The target is a DUF4926 domain-containing protein from a Rubrobacteraceae bacterium.

Target sequence: MAKTSATYRELEMVAIPEGIPELGIEAGTMGAIATVYDDGRMLDVEASREDGVTIGFVDLKVAEDGSLKLIAFTPFGSP

Starting binder sequence: SKQIVFVNPSPEEIIEFLRVKIEAYKKNGDEKSAERYEEVLKLFLEDGLGSNVYEVDGIRFAIEVQ

A model of the two together, with the target as the first chain:
Amino acid sequence: MAKTSATYRELEMVAIPEGIPELGIEAGTMGAIATVYDDGRMLDVEASREDGVTIGFVDLKVAEDGSLKLIAFTPFGSP
Amino acid sequence: SKQIVFVNPSPEEIIEFLRVKIEAYKKNGDEKSAERYEEVLKLFLEDGLGSNVYEVDGIRFAIEVQ
Repeated sequence: MAKTSATYRELEMVAIPEGIPELGIEAGTMGAIATVYDDGRMLDVEASREDGVTIGFVDLKVAEDGSLKLIAFTPFGSP
Repeated sequence: SKQIVFVNPSPEEIIEFLRVKIEAYKKNGDEKSAERYEEVLKLFLEDGLGSNVYEVDGIRFAIEVQ
């Protein structure tokens, strides 16, 4: 039986797998899934401070084992 | 303008990301964004990792290596 791990849905929280110094966040920082795309293989995740202020968005790839890989990020308020 | 920063990119990962985004924009009916990303993909395929920044029609794509 193939091991298909996680199915990710909008509004669920996920841990961002790596730190992003440009956003001031550490690995394991929680973000909210804003969009699930590419048939569930990609997540667009909103990263926020603990006070709810949006820091930016990250694009995560869902690996075959269900783990998340950081592909790209977009700082909030970029011109 | 919009900035998108890639993390630890390989050429294959960048190409895959761009193609997935193009398809997502087409599915959502946003043909203008799809065309912008197609042009970035075209420039990337011509240049590879020779440049750290690509700019197309107000969108800046930056490559960051950790």

All structures and binding outcomes here come from computation, and none has been measured.

Q: The first round changes the binder by Ser1Gln/Val7Leu/Glu16Lys. Ser1 grazes the target's Ser78 and Pro79. Val7, in the first strand, rests against target Leu70, Ile71 and Phe73 and shares a backbone hydrogen bond with Ile71. Glu16, in the first helix, forms a salt bridge with target Lys61. What happens?

A: Predicted affinity decreases, so the starting design remains the parent, the best design so far. The variant cannot be placed reliably on the target. Lys16 would turn attraction to Lys61 into repulsion, a plausible cause, though the other changes may contribute.

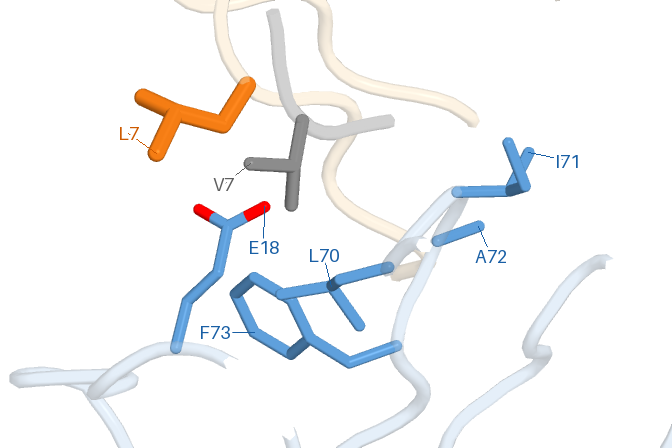
Val7Leu overlaid on the parent's pose near target Leu70, Ile71 and Phe73, with the old side chain gray, the new one orange and target residues blue. Each close-up shows one of several predicted models, with close polar atoms joined by dashes; only those that persist from model to model count as bonds in the text.

Q: Binder Val5 lies against target Phe73 and bonds to its backbone, while binder Glu13 pairs with target Lys69. How does Val5Leu/Glu13Tyr fare?

A: The modelled interaction gets weaker, and the parent stays. No dependable pose emerges. Tyrosine cannot make the salt bridge, and leucine generally favors strands less than valine does, so either change could be responsible.

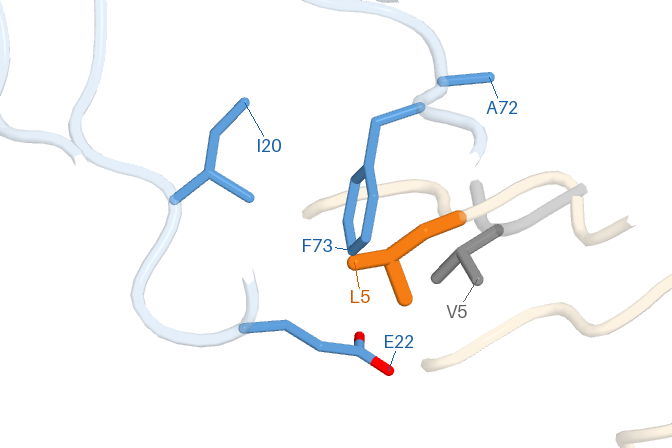
Val5Leu overlaid on the parent's pose, with target Ala72 and Phe73.

Q: In the binder's first strand, Ile4 lightly touches target Ala72, Phe73 and Thr74, and Phe6 leans on Ala72. What does Ile4Leu/Phe6Ile do?

A: Predicted affinity increases, and both changes carry forward. Leu4 settles against Thr74, Ile6 only brushes Ile71 and Ala72, and the binder's Phe17 gains contact with Ala72. Removing the bulky ring at position 6 may let Phe17 sit closer, although neither change is tested alone.

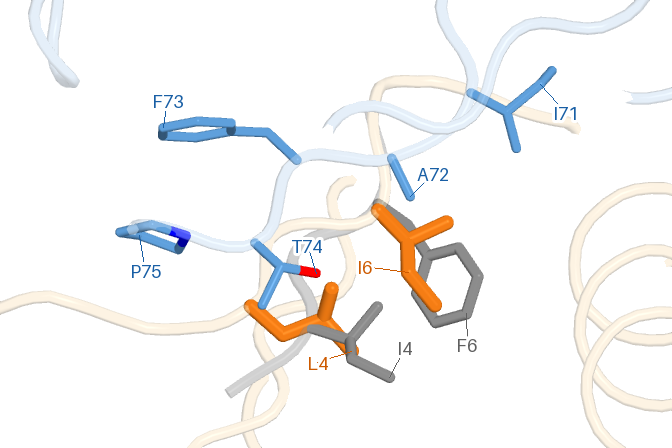
Ile4Leu/Phe6Ile beside the target stretch from Ile71 to Pro75.

Q: Phe17, on the binder's first helix, contacts target Met42, Asp59, Ile71 and Ala72. What follows from Phe17Ile?

A: The modelled interaction gets much weaker, and Phe17 stays. The variant's placement is uncertain. Isoleucine is hydrophobic too, but it is shorter and branches near the backbone, so it probably cannot cover the surface that the flat ring spans.

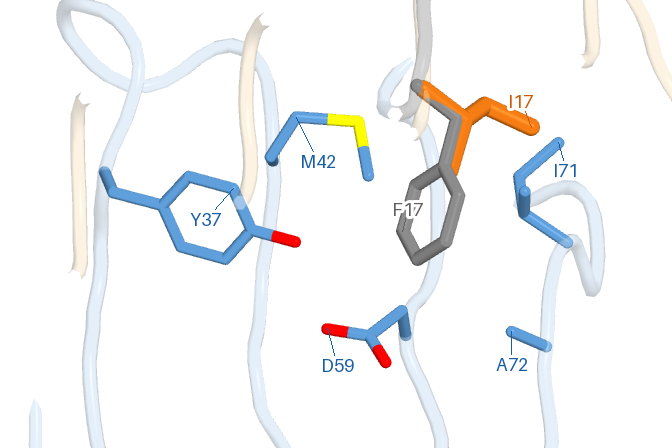
Phe17Ile overlaid on the parent's pose among target Met42, Asp59, Ile71 and Ala72.

Q: The same ring touches acidic Asp59 as well as the target's nonpolar Met42, Ile71 and Ala72. What about Phe17Lys?

A: Predicted affinity decreases sharply, leaving the parent unchanged and the variant without a trustworthy pose. Lysine could in principle pair with Asp59, but burying a charge among nonpolar groups is costly. Together, the two replacements suggest that this site needs the ring's size and shape.

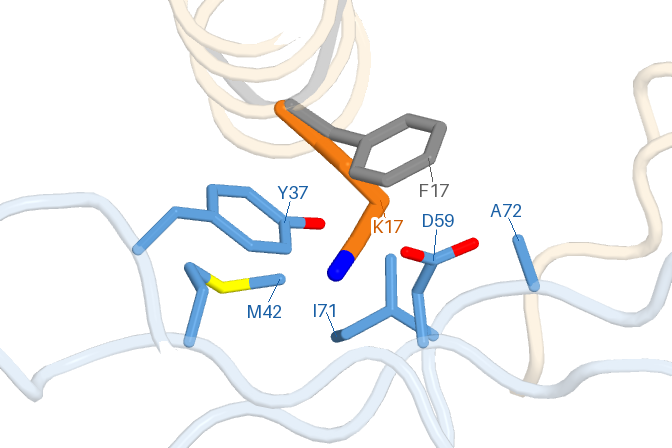
Phe17Lys overlaid on the parent's pose, with target Met42, Asp59, Ile71 and Ala72.

Q: In the current parent, the binder's Glu13 makes only slight contact with target Lys69. How does Glu13Arg turn out?

A: The modelled interaction gets weaker, so Glu13 is kept. The new contacts cannot be established. Charges act over a distance, so even a loosely placed glutamate may benefit from Lys69, whereas arginine would be repelled.

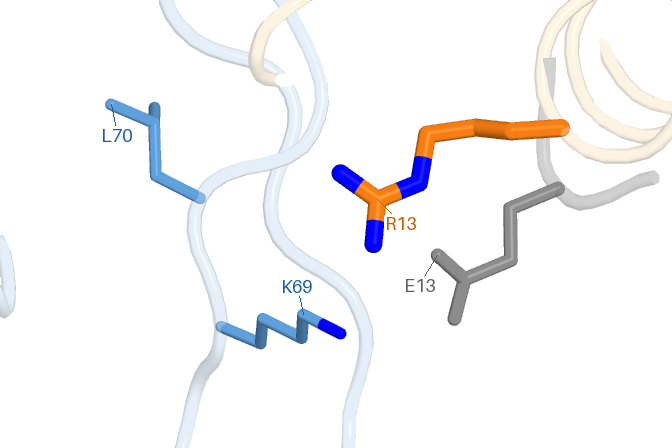
Glu13Arg near target Lys69 and Leu70.

Q: Binder Gln3 skims target Phe73 and Pro75, and Val5 bonds to the Phe73 backbone. On the helix, Val20 meets target Tyr37 and Asp38, while Lys21 lies along Tyr37 and forms salt bridges with Asp44 and Asp59. What comes of Gln3Ala/Val5Leu/Val20Phe/Lys21Tyr?

A: There is a large decrease in predicted affinity, and all four changes are dropped. No binding arrangement is credible enough to inspect. Tyr21 gives up the charge that suits the aspartates, and adjacent aromatic rings may crowd Tyr37, but the causes cannot be separated.

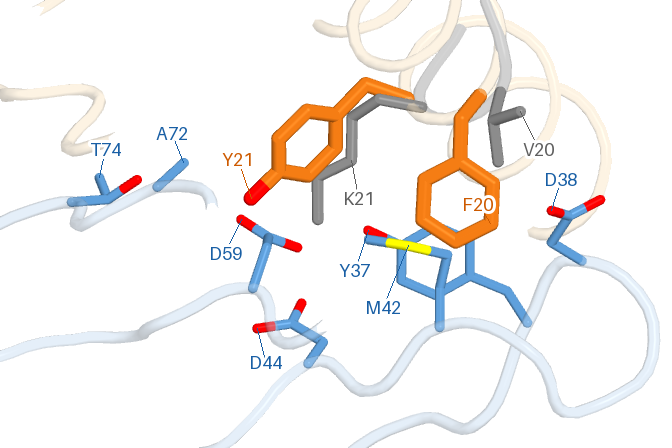
Val20Phe/Lys21Tyr overlaid on the parent's pose near target Tyr37, Asp38, Asp44 and Asp59.

Q: Binder Val7 contacts target Leu70 and Ile71 and bonds to the Ile71 backbone. Val20 sits against target Tyr37 and Asp38, and Ala24 against Tyr37. What is the effect of Val7Ile/Val20Ile/Ala24Gly?

A: Predicted affinity decreases, and the parent stands. The variant has no well-defined pose, so contacts offer no explanation. Glycine tends to loosen a helix and each isoleucine adds bulk, but this round convicts no single change.

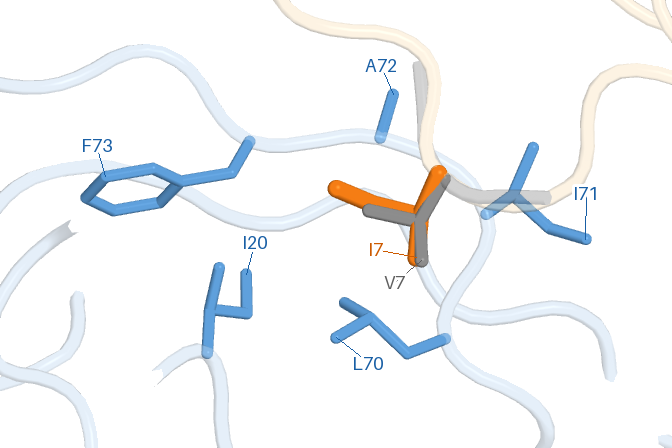
Val7Ile with target Leu70, Ile71, Ala72 and Phe73.

Q: The next round is Val7Ile/Asn8Thr/Gly50Glu. Binder Val7 still meets target Leu70 and Ile71, while neighboring Asn8 and the loop residue Gly50 have no lasting contact with the target. What results?

A: The modelled interaction gets much stronger, and this variant becomes the parent. Ile7 keeps the Leu70 contact and the backbone bond to Ile71, and Thr8 now rests against Ile71. Glu50 makes no steady contact, and binder Lys21 loses its bridge to target Asp44. Threonine favors strands more than asparagine does and offers a methyl group to Ile71, which may explain the gain, though its contribution is not isolated.

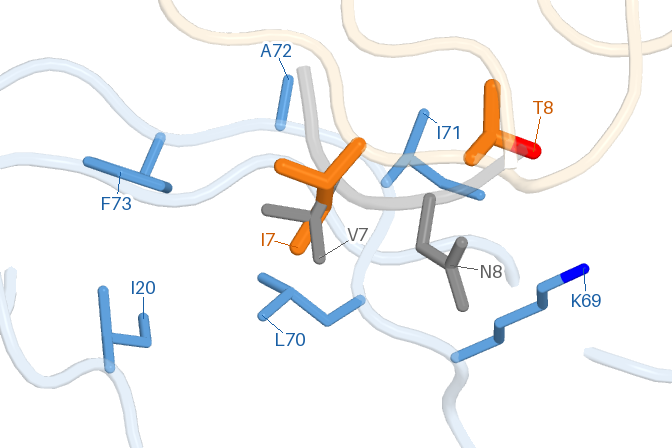
Val7Ile/Asn8Thr alongside target Lys69, Leu70, Ile71 and Ala72.

Q: Binder Ile7 now lies against target Leu70 and bonds to the Ile71 backbone, and Glu13 forms a salt bridge with target Lys69. How does Ile7Leu/Glu13Gln compare?

A: Predicted affinity decreases, and neither change is retained. Leu7 keeps the backbone bond but trades Leu70 for side-chain contact with Ile71, while Gln13 loses steady contact with the target. Glutamine resembles glutamate without the charge, so the lost salt bridge is a likely factor, consistent with the tyrosine and arginine variants. Leu7 may also contribute.

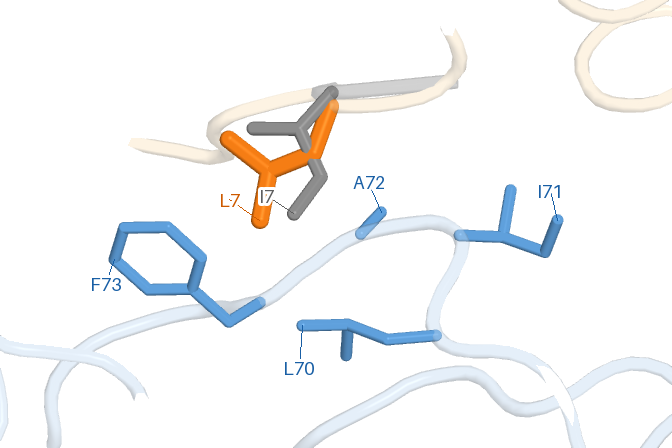
Ile7Leu beside target Leu70, Ile71, Ala72 and Phe73.

Q: The binder's Leu4 has only glancing contacts in this parent, with target Asp59, Ala72, Phe73 and Thr74. What does Leu4Val bring?

A: An increase in predicted affinity makes this the new parent. Val4 merely brushes Phe73 and Thr74, so the contacts do not explain the gain. A compact side chain suited to strands may simply fit more easily here.

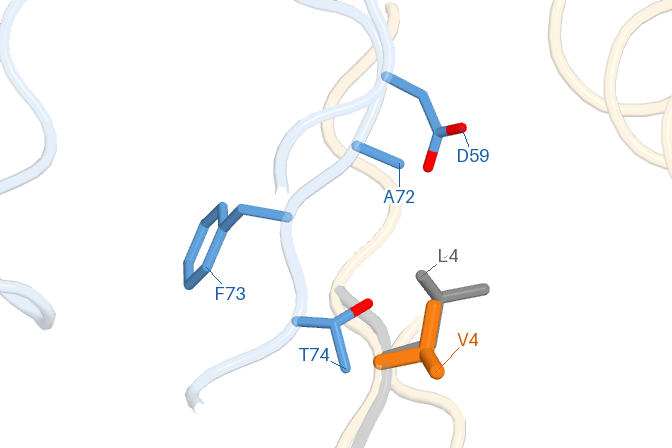
Leu4Val with target Asp59, Ala72, Phe73 and Thr74.

Q: Binder Gln3 and Val4 lightly touch the target around Phe73 and Thr74. Thr8 contacts target Ile71 and now bonds to its backbone, and Lys21 meets target Tyr37 and pairs with Asp59. What happens with Gln3Thr/Val4Ile/Thr8Ala/Lys21Tyr?

A: The modelled interaction gets far weaker, and the parent is retained. The variant's position on the target is unresolved. Ala8 would offer Ile71 less surface, and Tyr21 cannot form the salt bridge. Both variants containing Tyr21 suffer large predicted losses, which implicates it without proving the case.

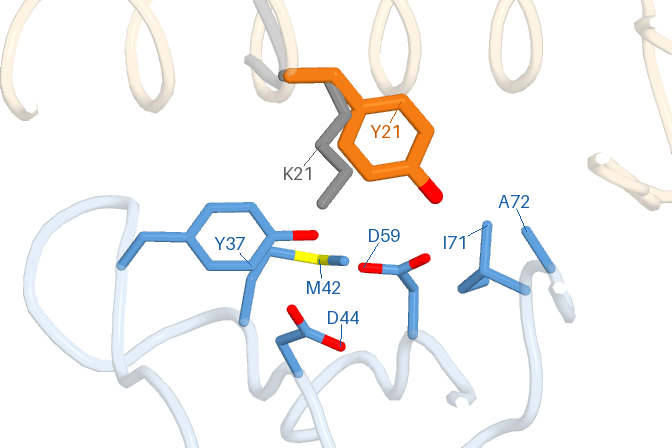
Lys21Tyr overlaid on the parent's pose near target Tyr37, Asp44 and Asp59.

Q: Binder Val5 and Thr8 make side-chain and backbone contact with target Phe73 and Ile71, respectively. Ile6 grazes Ile71 and Ala72, and Val20 meets Tyr37 and Asp38. What is the outcome of Val5Tyr/Ile6Phe/Thr8Leu/Val20His?

A: Predicted affinity decreases greatly, so nothing carries forward, and no reliable pose is found. Every replacement is larger and removes branching next to the backbone. Crowding or poorer strand pairing could be responsible.

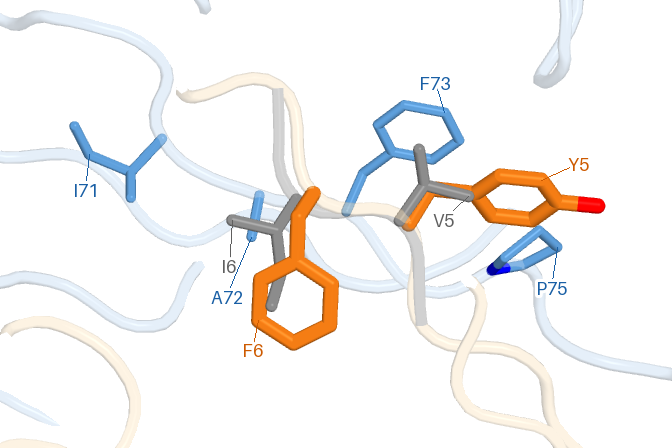
Val5Tyr/Ile6Phe near target Ile71, Ala72, Phe73 and Pro75.

Q: Binder Val5 still pairs with target Phe73, Pro9 skims target Lys69, Val20 contacts Tyr37 and Asp38, and Ala24 rests on Tyr37. How does Val5Thr/Pro9Ala/Val20Ile/Ala24Gly fare?

A: The modelled interaction gets stronger, and all four changes enter the parent. Thr5 hydrogen-bonds to target Thr74, Ala9 contacts Ile71, Ile20 reaches Met42 as well as Tyr37 and Asp38, and Gly24 only grazes Tyr37.

The strand appears to slide by about one residue. Binder Ile6 takes over the backbone bond to Phe73, Gln3 gains Thr74 and Val4 gains Pro75, while Ile7 loses Leu70, Phe73 and its bond to Ile71. Removing proline's backbone constraint may permit this shift. Val20Ile/Ala24Gly earlier accompanied a predicted loss, so its value may depend on the surrounding sequence.

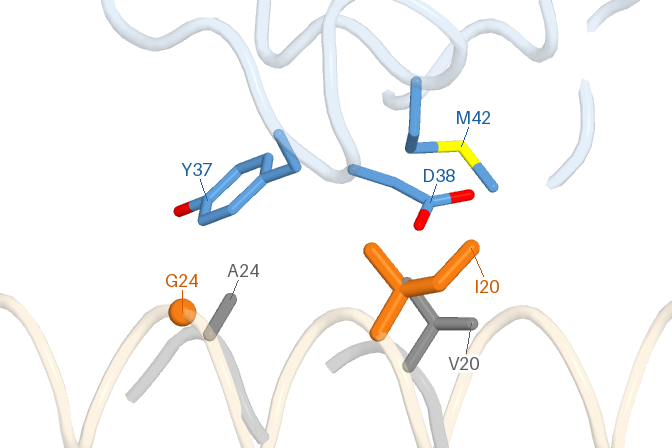
Val20Ile/Ala24Gly with target Tyr37, Asp38 and Met42.

Q: Binder Ile6 now bonds to the backbone of target Phe73 and nestles against Phe73 and Pro75. What does Ile6Met do?

A: Predicted affinity decreases, and Ile6 stays. Met6 preserves both interactions with Phe73 but loses Pro75, as does the binder's Val4. Flexible, unbranched methionine probably holds this end of the strand less firmly.

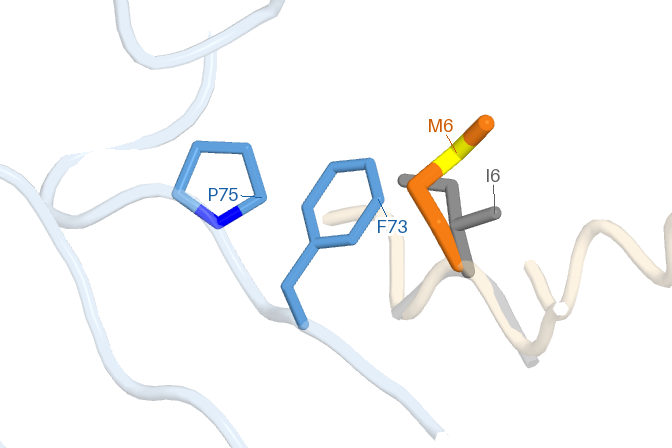
Ile6Met beside target Phe73 and Pro75.

Q: Gln3, in the loop before the binder's first strand, lies against target Thr74. What follows from Gln3Met?

A: Predicted affinity is essentially unchanged, and the parent is kept. Met3 also contacts Thr74, though binder Val4 loses Pro75. The glutamine's polar tip seems to matter little here.

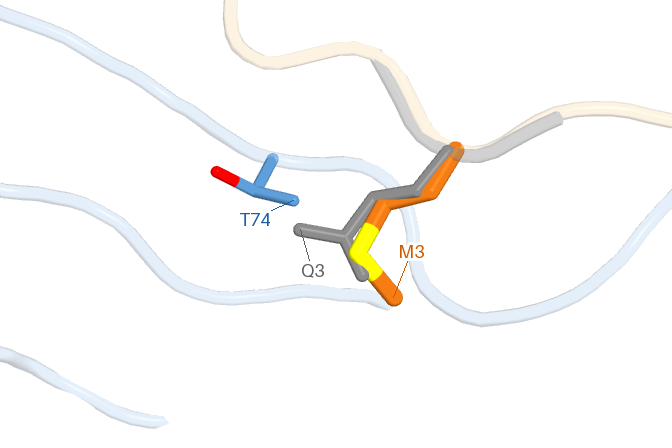
Gln3Met next to target Thr74.

The best design overall comes from the Val5Thr/Pro9Ala/Val20Ile/Ala24Gly round. Its interface is modelled with confidence, and its predicted affinity is far above that of the starting design.

Final binder sequence: SKQVTIITASPEEIIEFLRIKIEGYKKNGDEKSAERYEEVLKLFLEDGLESNVYEVDGIRFAIEVQ

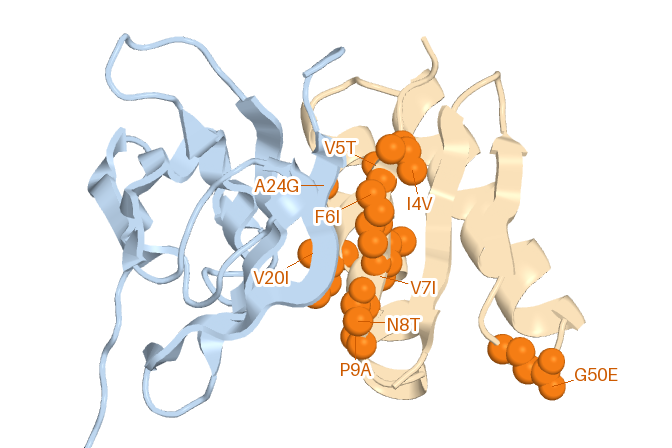
The whole final complex, with the target pale blue, the binder pale orange and side chains that differ from the start as orange spheres.

The predictions favor a binder that lays a strand along the target's Ile71 to Pro75, with backbone hydrogen bonds from binder position 6 to Phe73 and from position 8 to Ile71. Compact side chains that branch near the backbone suit this strand: Val4 by Pro75, Thr5 bonding to Thr74, Ile6 against Phe73 and Pro75, and Ile7 against Ala72, followed by Thr8 and a small Ala9 by Ile71.

On the binder's helix, they favor an aromatic Phe17 over target Met42, Asp59, Ile71 and Ala72, and a medium-sized hydrophobic residue at position 20 against Tyr37 and Met42. Complementary charges surround this center, with binder Glu13 facing Lys69, Glu16 facing Lys61 and Lys21 facing Asp59.

The clearest things to avoid, by these predictions, are isoleucine or lysine at position 17, arginine at 13 and methionine at 6. Reversing the charge at 16, removing it at 21 and loading the strand with bulky side chains also look unfavorable, though that evidence comes only from combined changes.